Mutating a minibinder against a bacterial thioredoxin domain-containing protein

The target is a thioredoxin domain-containing protein from an unclassified bacterium.

Target sequence: MVKRAGRILTGFLILAAMATSALAETGTPPRVVATYFHRTLRCQTCLHIESLARYDVTEVMASDMEAGQLEWRLVNFEEEENAHFEEEFGLDGPSLVITLEDGDGVFKWVRMDRVWEIYDDVEAFDAYVLGTLEEYLLAASEIVAEGLTTH

Starting binder: NNLSPEELEELRRILFYMEDIAKEIKPLEEILAELDAAEDAGSEETQEFHAYIERERDGFKELYEEERRKADAI

Predicted structure:
């Protein structure tokens, strides 16, 4: 089991990686995920924020969802299988979190705390949520472009 | 069919919210049914929790009707 194979083996691995990348086979492409983390019993404000965010993702940005670049998720973080999200995203209550991720993990994330301050102002809410989603979608496209140029 | 694009968007947002409110009512009704069937349904603790859940369910029902009235006004 030699990790330092000769030049021929190293060249093989490089060419195989390039060929795999050229065939666009090597795993889940990066995508943006908007996750609303909720409790089993939602408060009215919690549900209002959830609904505003769901509309933005699923209706306003429907084309990004259809392209496979954007996902909407609802997660009950009180369920045992989901409890790890509390520490991962610093959840101290219901929260909207935007992640940039692929099949291997999360590249970056932000918890959208301002939604609690601006949910009564749909224009401000949309500017905050849609603006962040577009920033993350741009970042995802940059990762794809970098992968193509570095392989 | 004389709604402006802005009025159509407002209506769609209201209908979206009403859908979510209705979905929230269902699990509250299920909890109430479970509490009614519990062996300790007569206990003070169970009755207090039942009253709490019932108030939350009724609050969402009132919220649904408020949103319906907004939609009807468009």
């Amino acid at each position: 089991m030699v990790k330092r194979a000769g030049r021929i083996l190293t060249g093989f691995l490089i060419l195989a990686a390039m060929a795999t990348s050229a065939l666009a086979e090597t795993g889940t492409p990066p995508r943006v995920v908007a996750t609303y983390f909720h409790r089993t019993l939602r408060c009215q404000t919690c549900l209002h924020i959830e609904s505003l965010a769901r509309y933005d993702v699923t209706e306003v940005m429907a084309s990004d969802m259809e392209a496979g670049q954007l996902e909407w998720r609802l997660v009950n973080f009180e369920e045992e299988e989901n409890a790890h999200f509390e520490e991962e995203f610093g959840l101290d209550g219901p929260s909207l979190v935007i992640t940039l991720e692929d099949g291997d993990g999360v590249f970056k994330w932000v918890r959208m705390d301002r939604v609690w301050e601006i949910y009564d102002d749909v224009e401000a809410f949309d500017a905050y949520v849609l603006g962040t989603l577009e920033e993350y979608l741009l970042a995802a496209s940059e990762i794809v472009a970098e992968g193509l140029t570095t392989h | 069919n004389n709604l402006s694009p802005e009025e159509l968007e407002e209506l769609r947002r209201i209908l979206f919210y009403m859908e979510d409110i209705a979905k929230e009512i269902k699990p509250l009704e299920e909890i109430l049914a479970e509490l009614d069937a519990a062996e300790d349904a007569g206990s003070e603790e169970t009755q207090e929790f039942h009253a709490y859940i019932e108030r939350e369910r009724d609050g969402f029902k009132e919220l649904y009707e408020e949103e319906r009235r907004k939609a009807d006004a468009i």

Every structure and effect here is a computed prediction, without experimental confirmation.

The first mutant of the binder is Phe16Leu + Glu24Asp. Phe16 rests on target Arg54, Tyr55 and Glu59, while Glu24 touches target Leu47 and holds Arg42 by a salt bridge and a backbone hydrogen bond. Under this variant, interaction is predicted to be disfavoured. Leu16 packs only against Tyr55, and Asp24 keeps the salt bridge but loses the hydrogen bond. Both smaller side chains may fall short. The starting design remains the baseline.

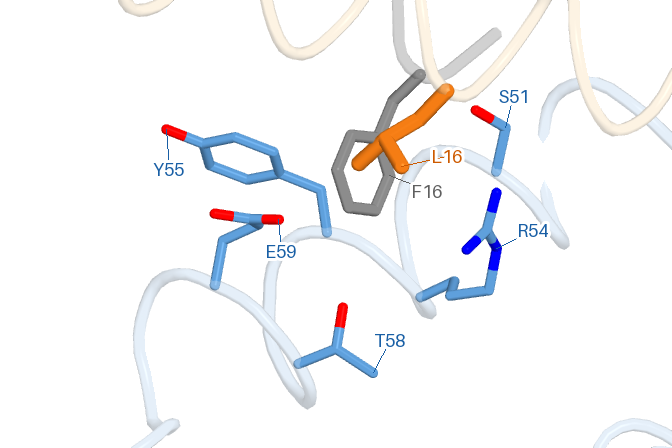
Phe16Leu near target Arg54, Tyr55 and Glu59, with the old side chain gray, the new one orange and target residues blue. In every panel, a dashed line is a polar contact in that particular model; only those that persist from model to model count as bonds in the text.

Glu9Ala + Glu24Tyr changes a glutamate lying against target Tyr55 and the one paired with Arg42. Predicted affinity goes up. Ala9 hardly reaches the target. Tyr24 gives up the salt bridge but keeps the bond to the Arg42 backbone and adds packing on Leu41, so its ring plausibly suits this leucine-flanked patch, although Ala9 may contribute. This becomes the baseline.

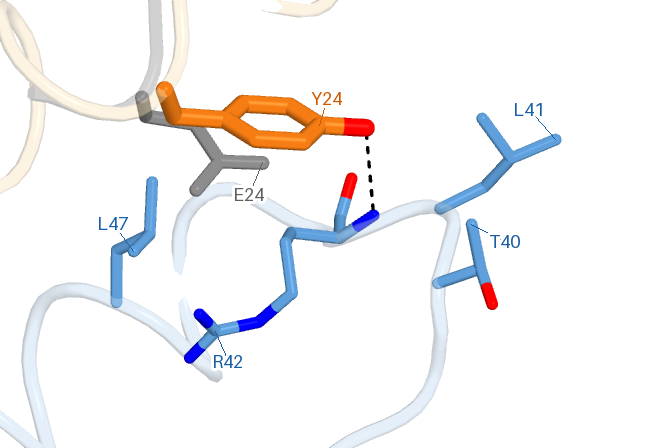
Glu24Tyr near target Leu41, Arg42 and Leu47.

In Arg13Glu + Phe16Leu + Leu63Trp, the original arginine lies on target Tyr55 and Val122 and pairs with Asp126, Phe16 covers Tyr55 and its neighbours, and Leu63 touches Gln44. In silico, the mutant should lower affinity sharply. No reliable complex emerges. Placing an acid opposite Asp126 is one possible cause.

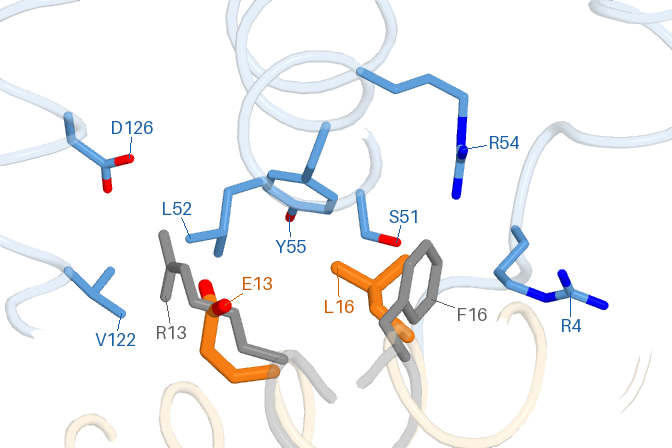
Phe16Leu and Arg13Glu near target Arg54, Tyr55 and Asp126.

Arg12Asn + Arg13Tyr + Leu28Ile replaces the arginines paired with target Glu59 and Asp126, plus a leucine grazing Leu41. It weakens predicted binding. Tyr13 settles against target Ser51, Leu52 and Tyr55, while Asn12 and Ile28 make little or no contact. The new packing probably cannot repay the lost salt bridges.

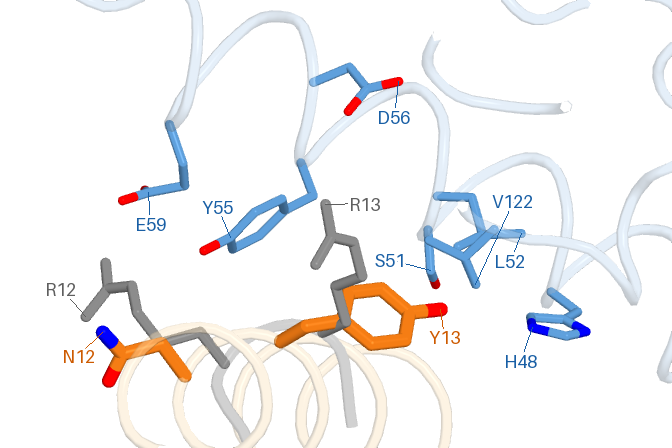
Arg13Tyr and Arg12Asn near target Leu52, Tyr55 and Glu59.

Arg12Tyr + Asp20Trp alters the partners of target Glu59 and Arg54, with Asp20 also sitting near the like-charged Glu50. On a quick computational pass, it seems to hurt binding badly. The model cannot place the binder with confidence. Lost charge pairing and tryptophan's bulk are both candidate explanations.

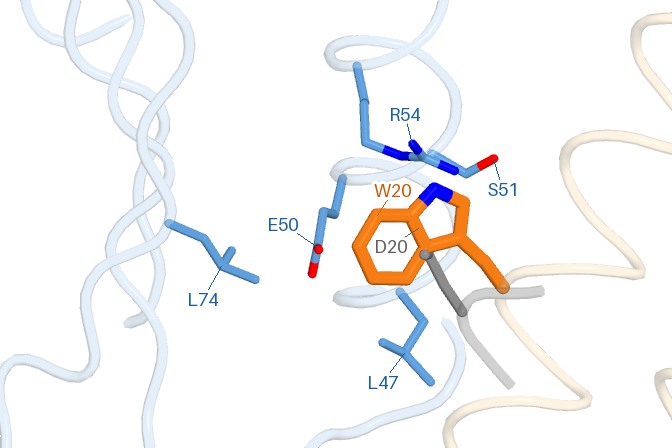
Asp20Trp near target Glu50, Ser51 and Arg54.

Leu28Ala + Ile31Leu changes two residues that only brush target Leu41. Against the baseline, it likely loses on predicted binding, by a wide margin. Neither replacement keeps steady contact, and binder Tyr17 and Tyr24 lose their hydrogen bonds to the target backbone at Gln44 and Arg42. The original side chains may help position those tyrosines indirectly.

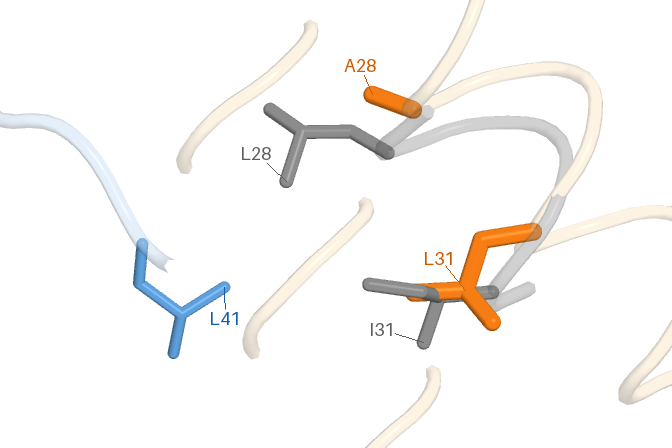
Ile31Leu and Leu28Ala near target Leu41.

Next is Ala9Arg + Arg13Tyr + Asp20Glu. Ala9 skims target Tyr55, Arg13 pairs with Asp126 and Asp20 with Arg54. Interaction is predicted to be strongly disfavoured. Arg9 bridges to target Asp56 and Asp126, Tyr13 hydrogen-bonds to Ser51, and Glu20 retains Arg54. However, binder Phe16, Tyr17 and Glu19 lose polar contacts, suggesting that the new pairings come at the expense of the helix's overall fit.

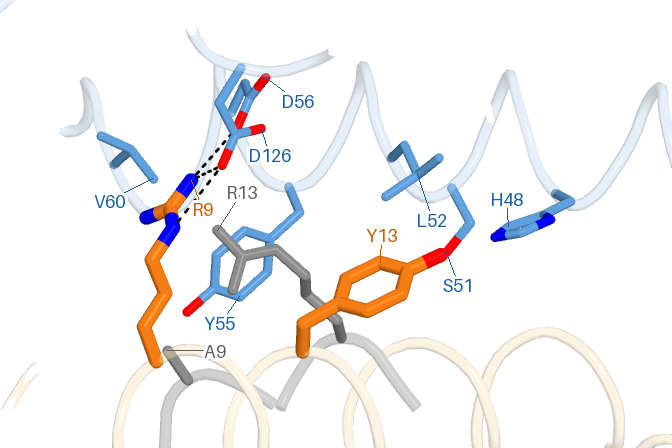
Arg13Tyr and Ala9Arg near target Ser51, Tyr55, Asp56 and Asp126.

Arg13Glu + Glu19Phe + Ile31Leu changes the salt-bridge partners of target Asp126 and Arg54 and a marginal contact with Leu41. Computed affinity goes down steeply. As with the earlier Glu13 mutant, no dependable binding arrangement appears. Repulsion from Asp126 fits both cases, though neither isolates it.

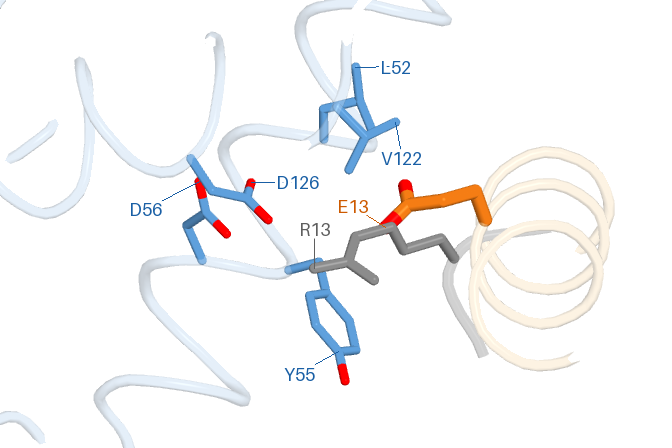
Arg13Glu near target Tyr55, Val122 and Asp126.

Phe60Met + Leu63Phe moves to the binder's second helix, where Phe60 sits on target Cys43, Gln44 and Leu47, and Leu63 on Gln44. In silico, it should lower affinity. Phe63 still touches Gln44, but Met60 does not. A flexible chain may fill this spot less well than a flat ring.

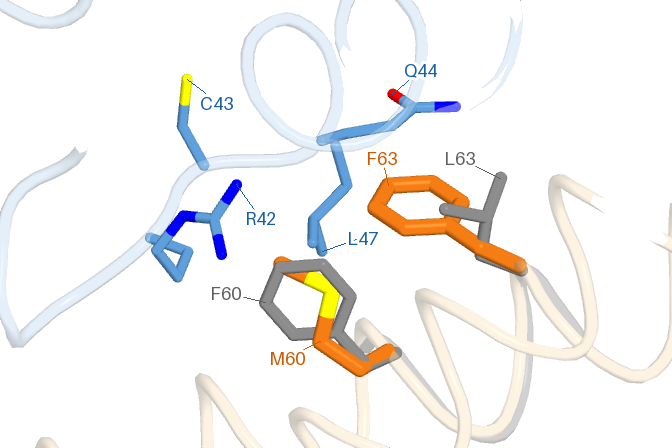
Phe60Met and Leu63Phe near target Cys43, Gln44 and Leu47.

Phe16Tyr + Tyr52Met changes the ring over target Arg54, Tyr55 and Glu59 and a residue at the fringe of Leu41. It has essentially no effect on predicted binding. Tyr16 preserves the packing and adds hydrogen bonds to target Thr58 and Glu59, while Met52 stays peripheral. The new bonds may merely replace bonds to water, or Met52 may offset them. The baseline is unchanged.

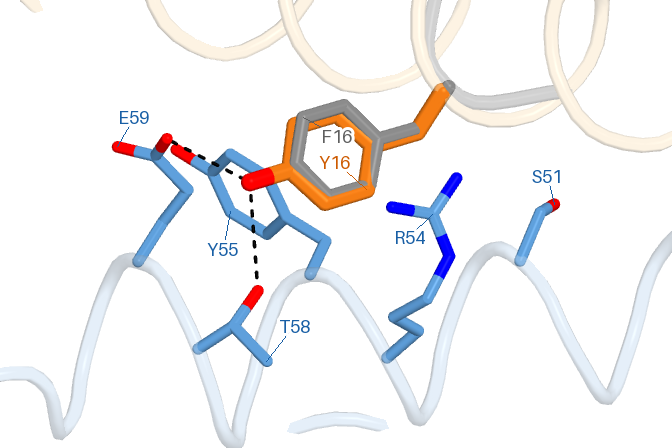
Phe16Tyr near target Arg54, Tyr55, Thr58 and Glu59.

Arg13Ala + Tyr17Gln + Phe60Trp involves the partner of target Asp126, the ring on Cys43, Gln44 and Leu47, and Tyr17, which lies along Leu47, His48 and Ser51 and bonds to the Gln44 backbone. A quick look at the prediction suggests severe harm to binding. The binder has no well-defined placement, perhaps because so much of its contact surface changes at once.

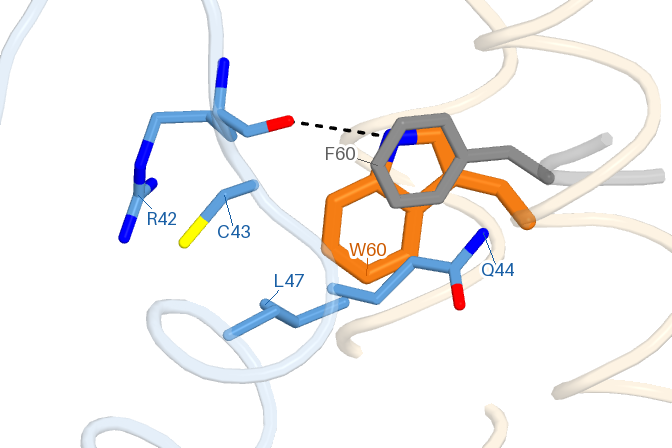
Phe60Trp near target Cys43, Gln44 and Leu47.

Phe16Ile + Leu28Arg replaces the ring spanning target Arg54 to Glu59 and the leucine beside Leu41. It is predicted to lose heavily to the baseline. Ile16 lets go of Arg54, Arg28 only grazes Leu41 and Arg42, and binder Tyr24 loses its Leu41 packing and backbone bond. Isoleucine may lack the ring's reach, and changing position 28 again coincides with a disturbed Tyr24.

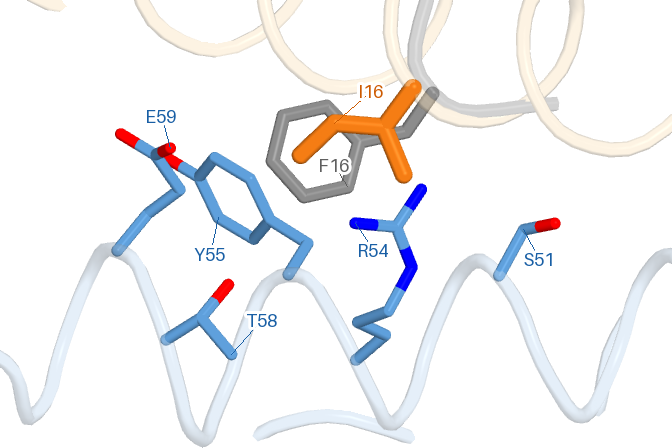
Phe16Ile near target Arg54, Tyr55 and Glu59.

In Glu19Asn + Tyr24Thr + Leu63Met, the original residues pair with target Arg54, cover Leu41, Arg42 and Leu47, and touch Gln44, respectively. The model has interaction disfavoured. Met63 keeps its contact, but Asn19 has none that lasts and Thr24 reaches only Leu47. Losing the charge and the ring probably both cost something.

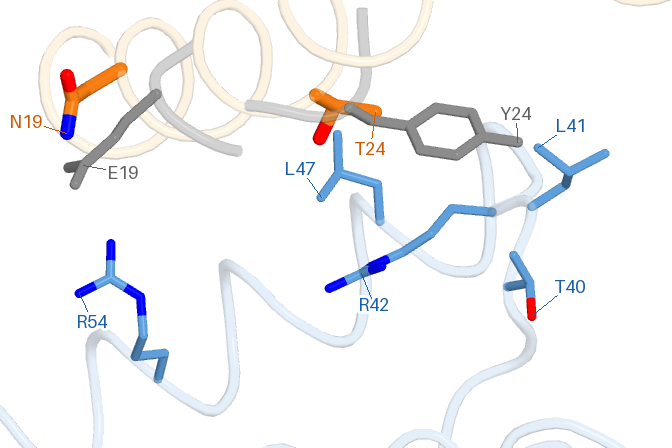
Tyr24Thr and Glu19Asn near target Leu41, Arg42, Leu47 and Arg54.

Arg13Lys + Leu28Asp swaps the base facing target Asp126 and the leucine near Leu41. Predicted affinity drops markedly. Lys13 reproduces the arginine's contacts, while Asp28 stays off the target. Binder Tyr24 loses Leu41 and trades its backbone bond for another hydrogen bond to Arg42, and binder Phe60 leaves Cys43. This hints at position 28 without clearing the lysine.

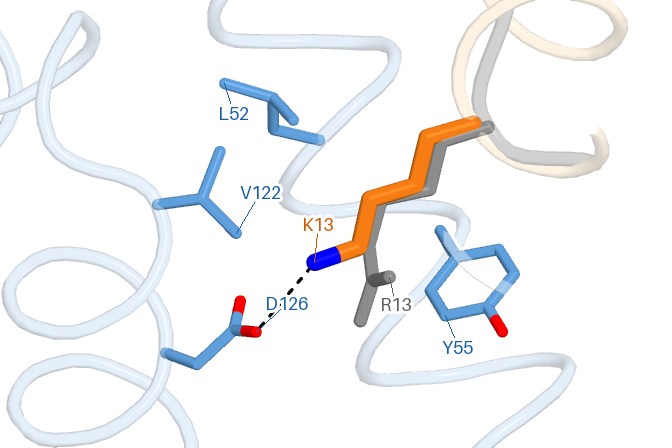
Arg13Lys near target Tyr55, Val122 and Asp126, with the old binder laid onto the new pose.

Arg12Gln + Phe16Leu + Tyr24Trp changes the partner of target Glu59 and the rings on Tyr55 and the Leu41 loop. In silico, it should reduce affinity. Gln12 and Leu16 touch only Tyr55, and Trp24 loses Leu47 and the bond to the Arg42 backbone. Each gives something up, so the blame may be shared.

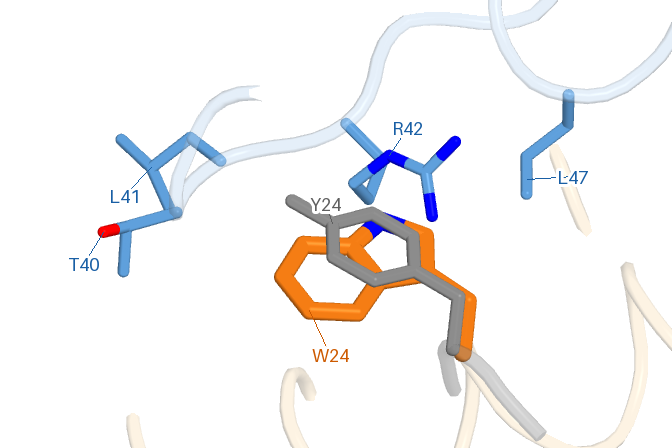
Tyr24Trp near target Leu41, Arg42 and Leu47.

Phe16Tyr + Lys26Gly + Gly59Asn revisits the ring on target Tyr55, alongside a lysine with no stable target contact and a glycine just reaching Gln44. It improves predicted binding. Tyr16 again hydrogen-bonds to target Thr58 and Glu59, and binder Arg13 and Asp20 gain packing, though Tyr17 loses its backbone bond. Gly26 and Asn59 make no steady contact. Since the earlier Tyr16 mutant only tied, the contacts do not fully explain the gain. All three mutations enter the baseline.

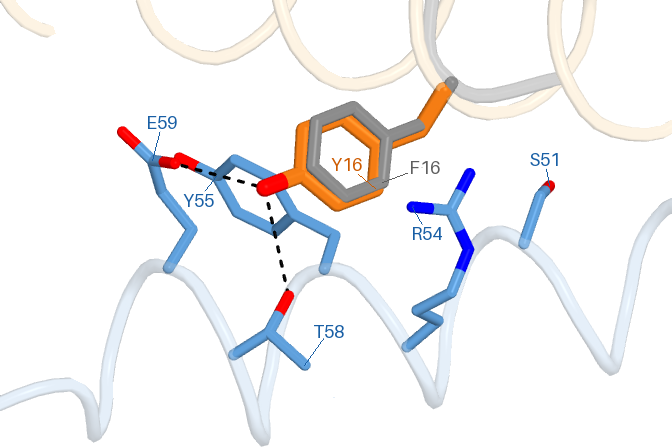
Phe16Tyr near target Arg54, Tyr55, Thr58 and Glu59.

Tyr17Met + Glu56Arg + Leu63Tyr alters the ring along target Leu47, His48 and Ser51, a glutamate skirting Arg42, and the leucine on Gln44. On a quick pass, it seems to hurt modelled binding. Met17 and Tyr63 keep the same neighbours and Arg56 bonds to the Arg42 backbone, while binder Arg13, Asp20 and Phe49 lose some packing. No single cause stands out.

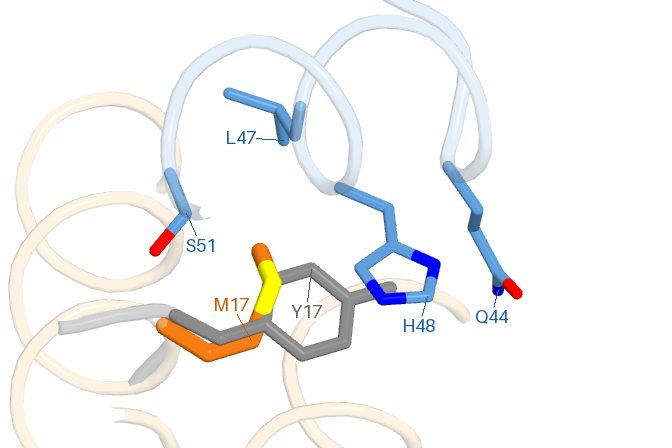
Tyr17Met near target Leu47, His48 and Ser51.

Tyr16Lys + Tyr24Phe + Phe60Glu changes the rings at target Tyr55, Arg42 and Cys43. It is expected to fall far behind the baseline on binding. The prediction yields no trustworthy complex. Charges replacing two packed rings are a plausible cause, and Phe24 also lacks the hydroxyl available for hydrogen bonding.

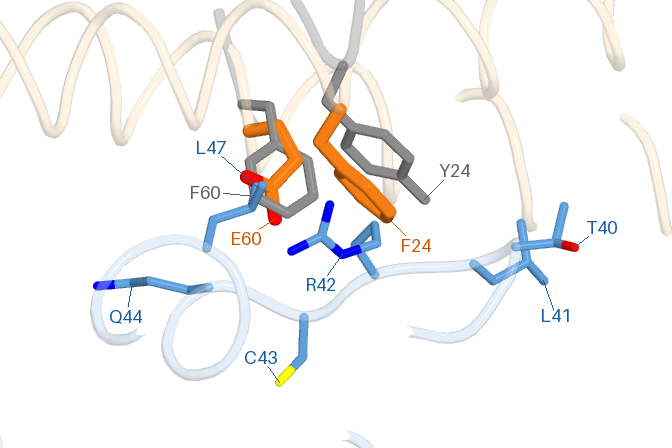
Tyr24Phe and Phe60Glu near target Leu41, Arg42, Cys43 and Leu47, with the variant laid onto the earlier design's pose.

The best design overall carries Glu9Ala + Phe16Tyr + Glu24Tyr + Lys26Gly + Gly59Asn. It is predicted to bind better than the start, with a confidently modelled interface.

Final binder: NNLSPEELAELRRILYYMEDIAKYIGPLEEILAELDAAEDAGSEETQEFHAYIERERDNFKELYEEERRKADAI

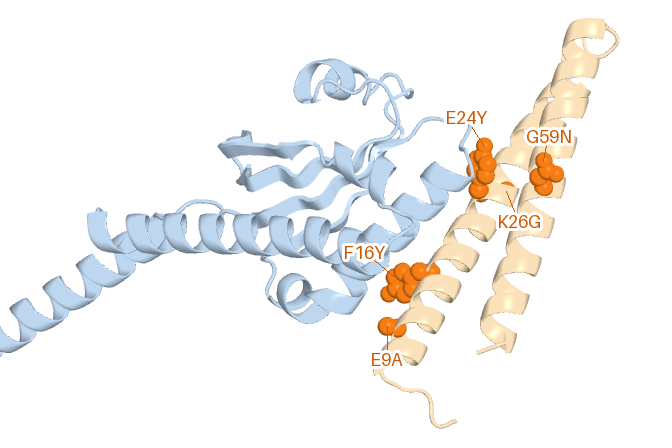
The final complex, with the target pale blue, the binder pale orange and side chains that differ from the start as orange spheres.

For this target, the predictions favour a first helix combining aromatic rings with matched charges. Binder position 16 suits tyrosine or phenylalanine over target Arg54 and Tyr55, position 17 tyrosine along Leu47, His48 and Ser51, and position 24 tyrosine against Leu41, Arg42 and Leu47. Binder Arg12 and Arg13 meet target Glu59 and Asp126, while binder Glu19 and Asp20 meet Arg54. From the second helix, Phe60 and Leu63 cover the patch around target Gln44, and Phe49 touches Leu41.

The predictions argue against an acid at binder position 13, neutralizing the paired charges, swapping the rings for aliphatic or charged side chains, and disturbing Leu28 or Ile31 despite their faint contacts. Every mutant carries several mutations, so these preferences are inferred from combinations.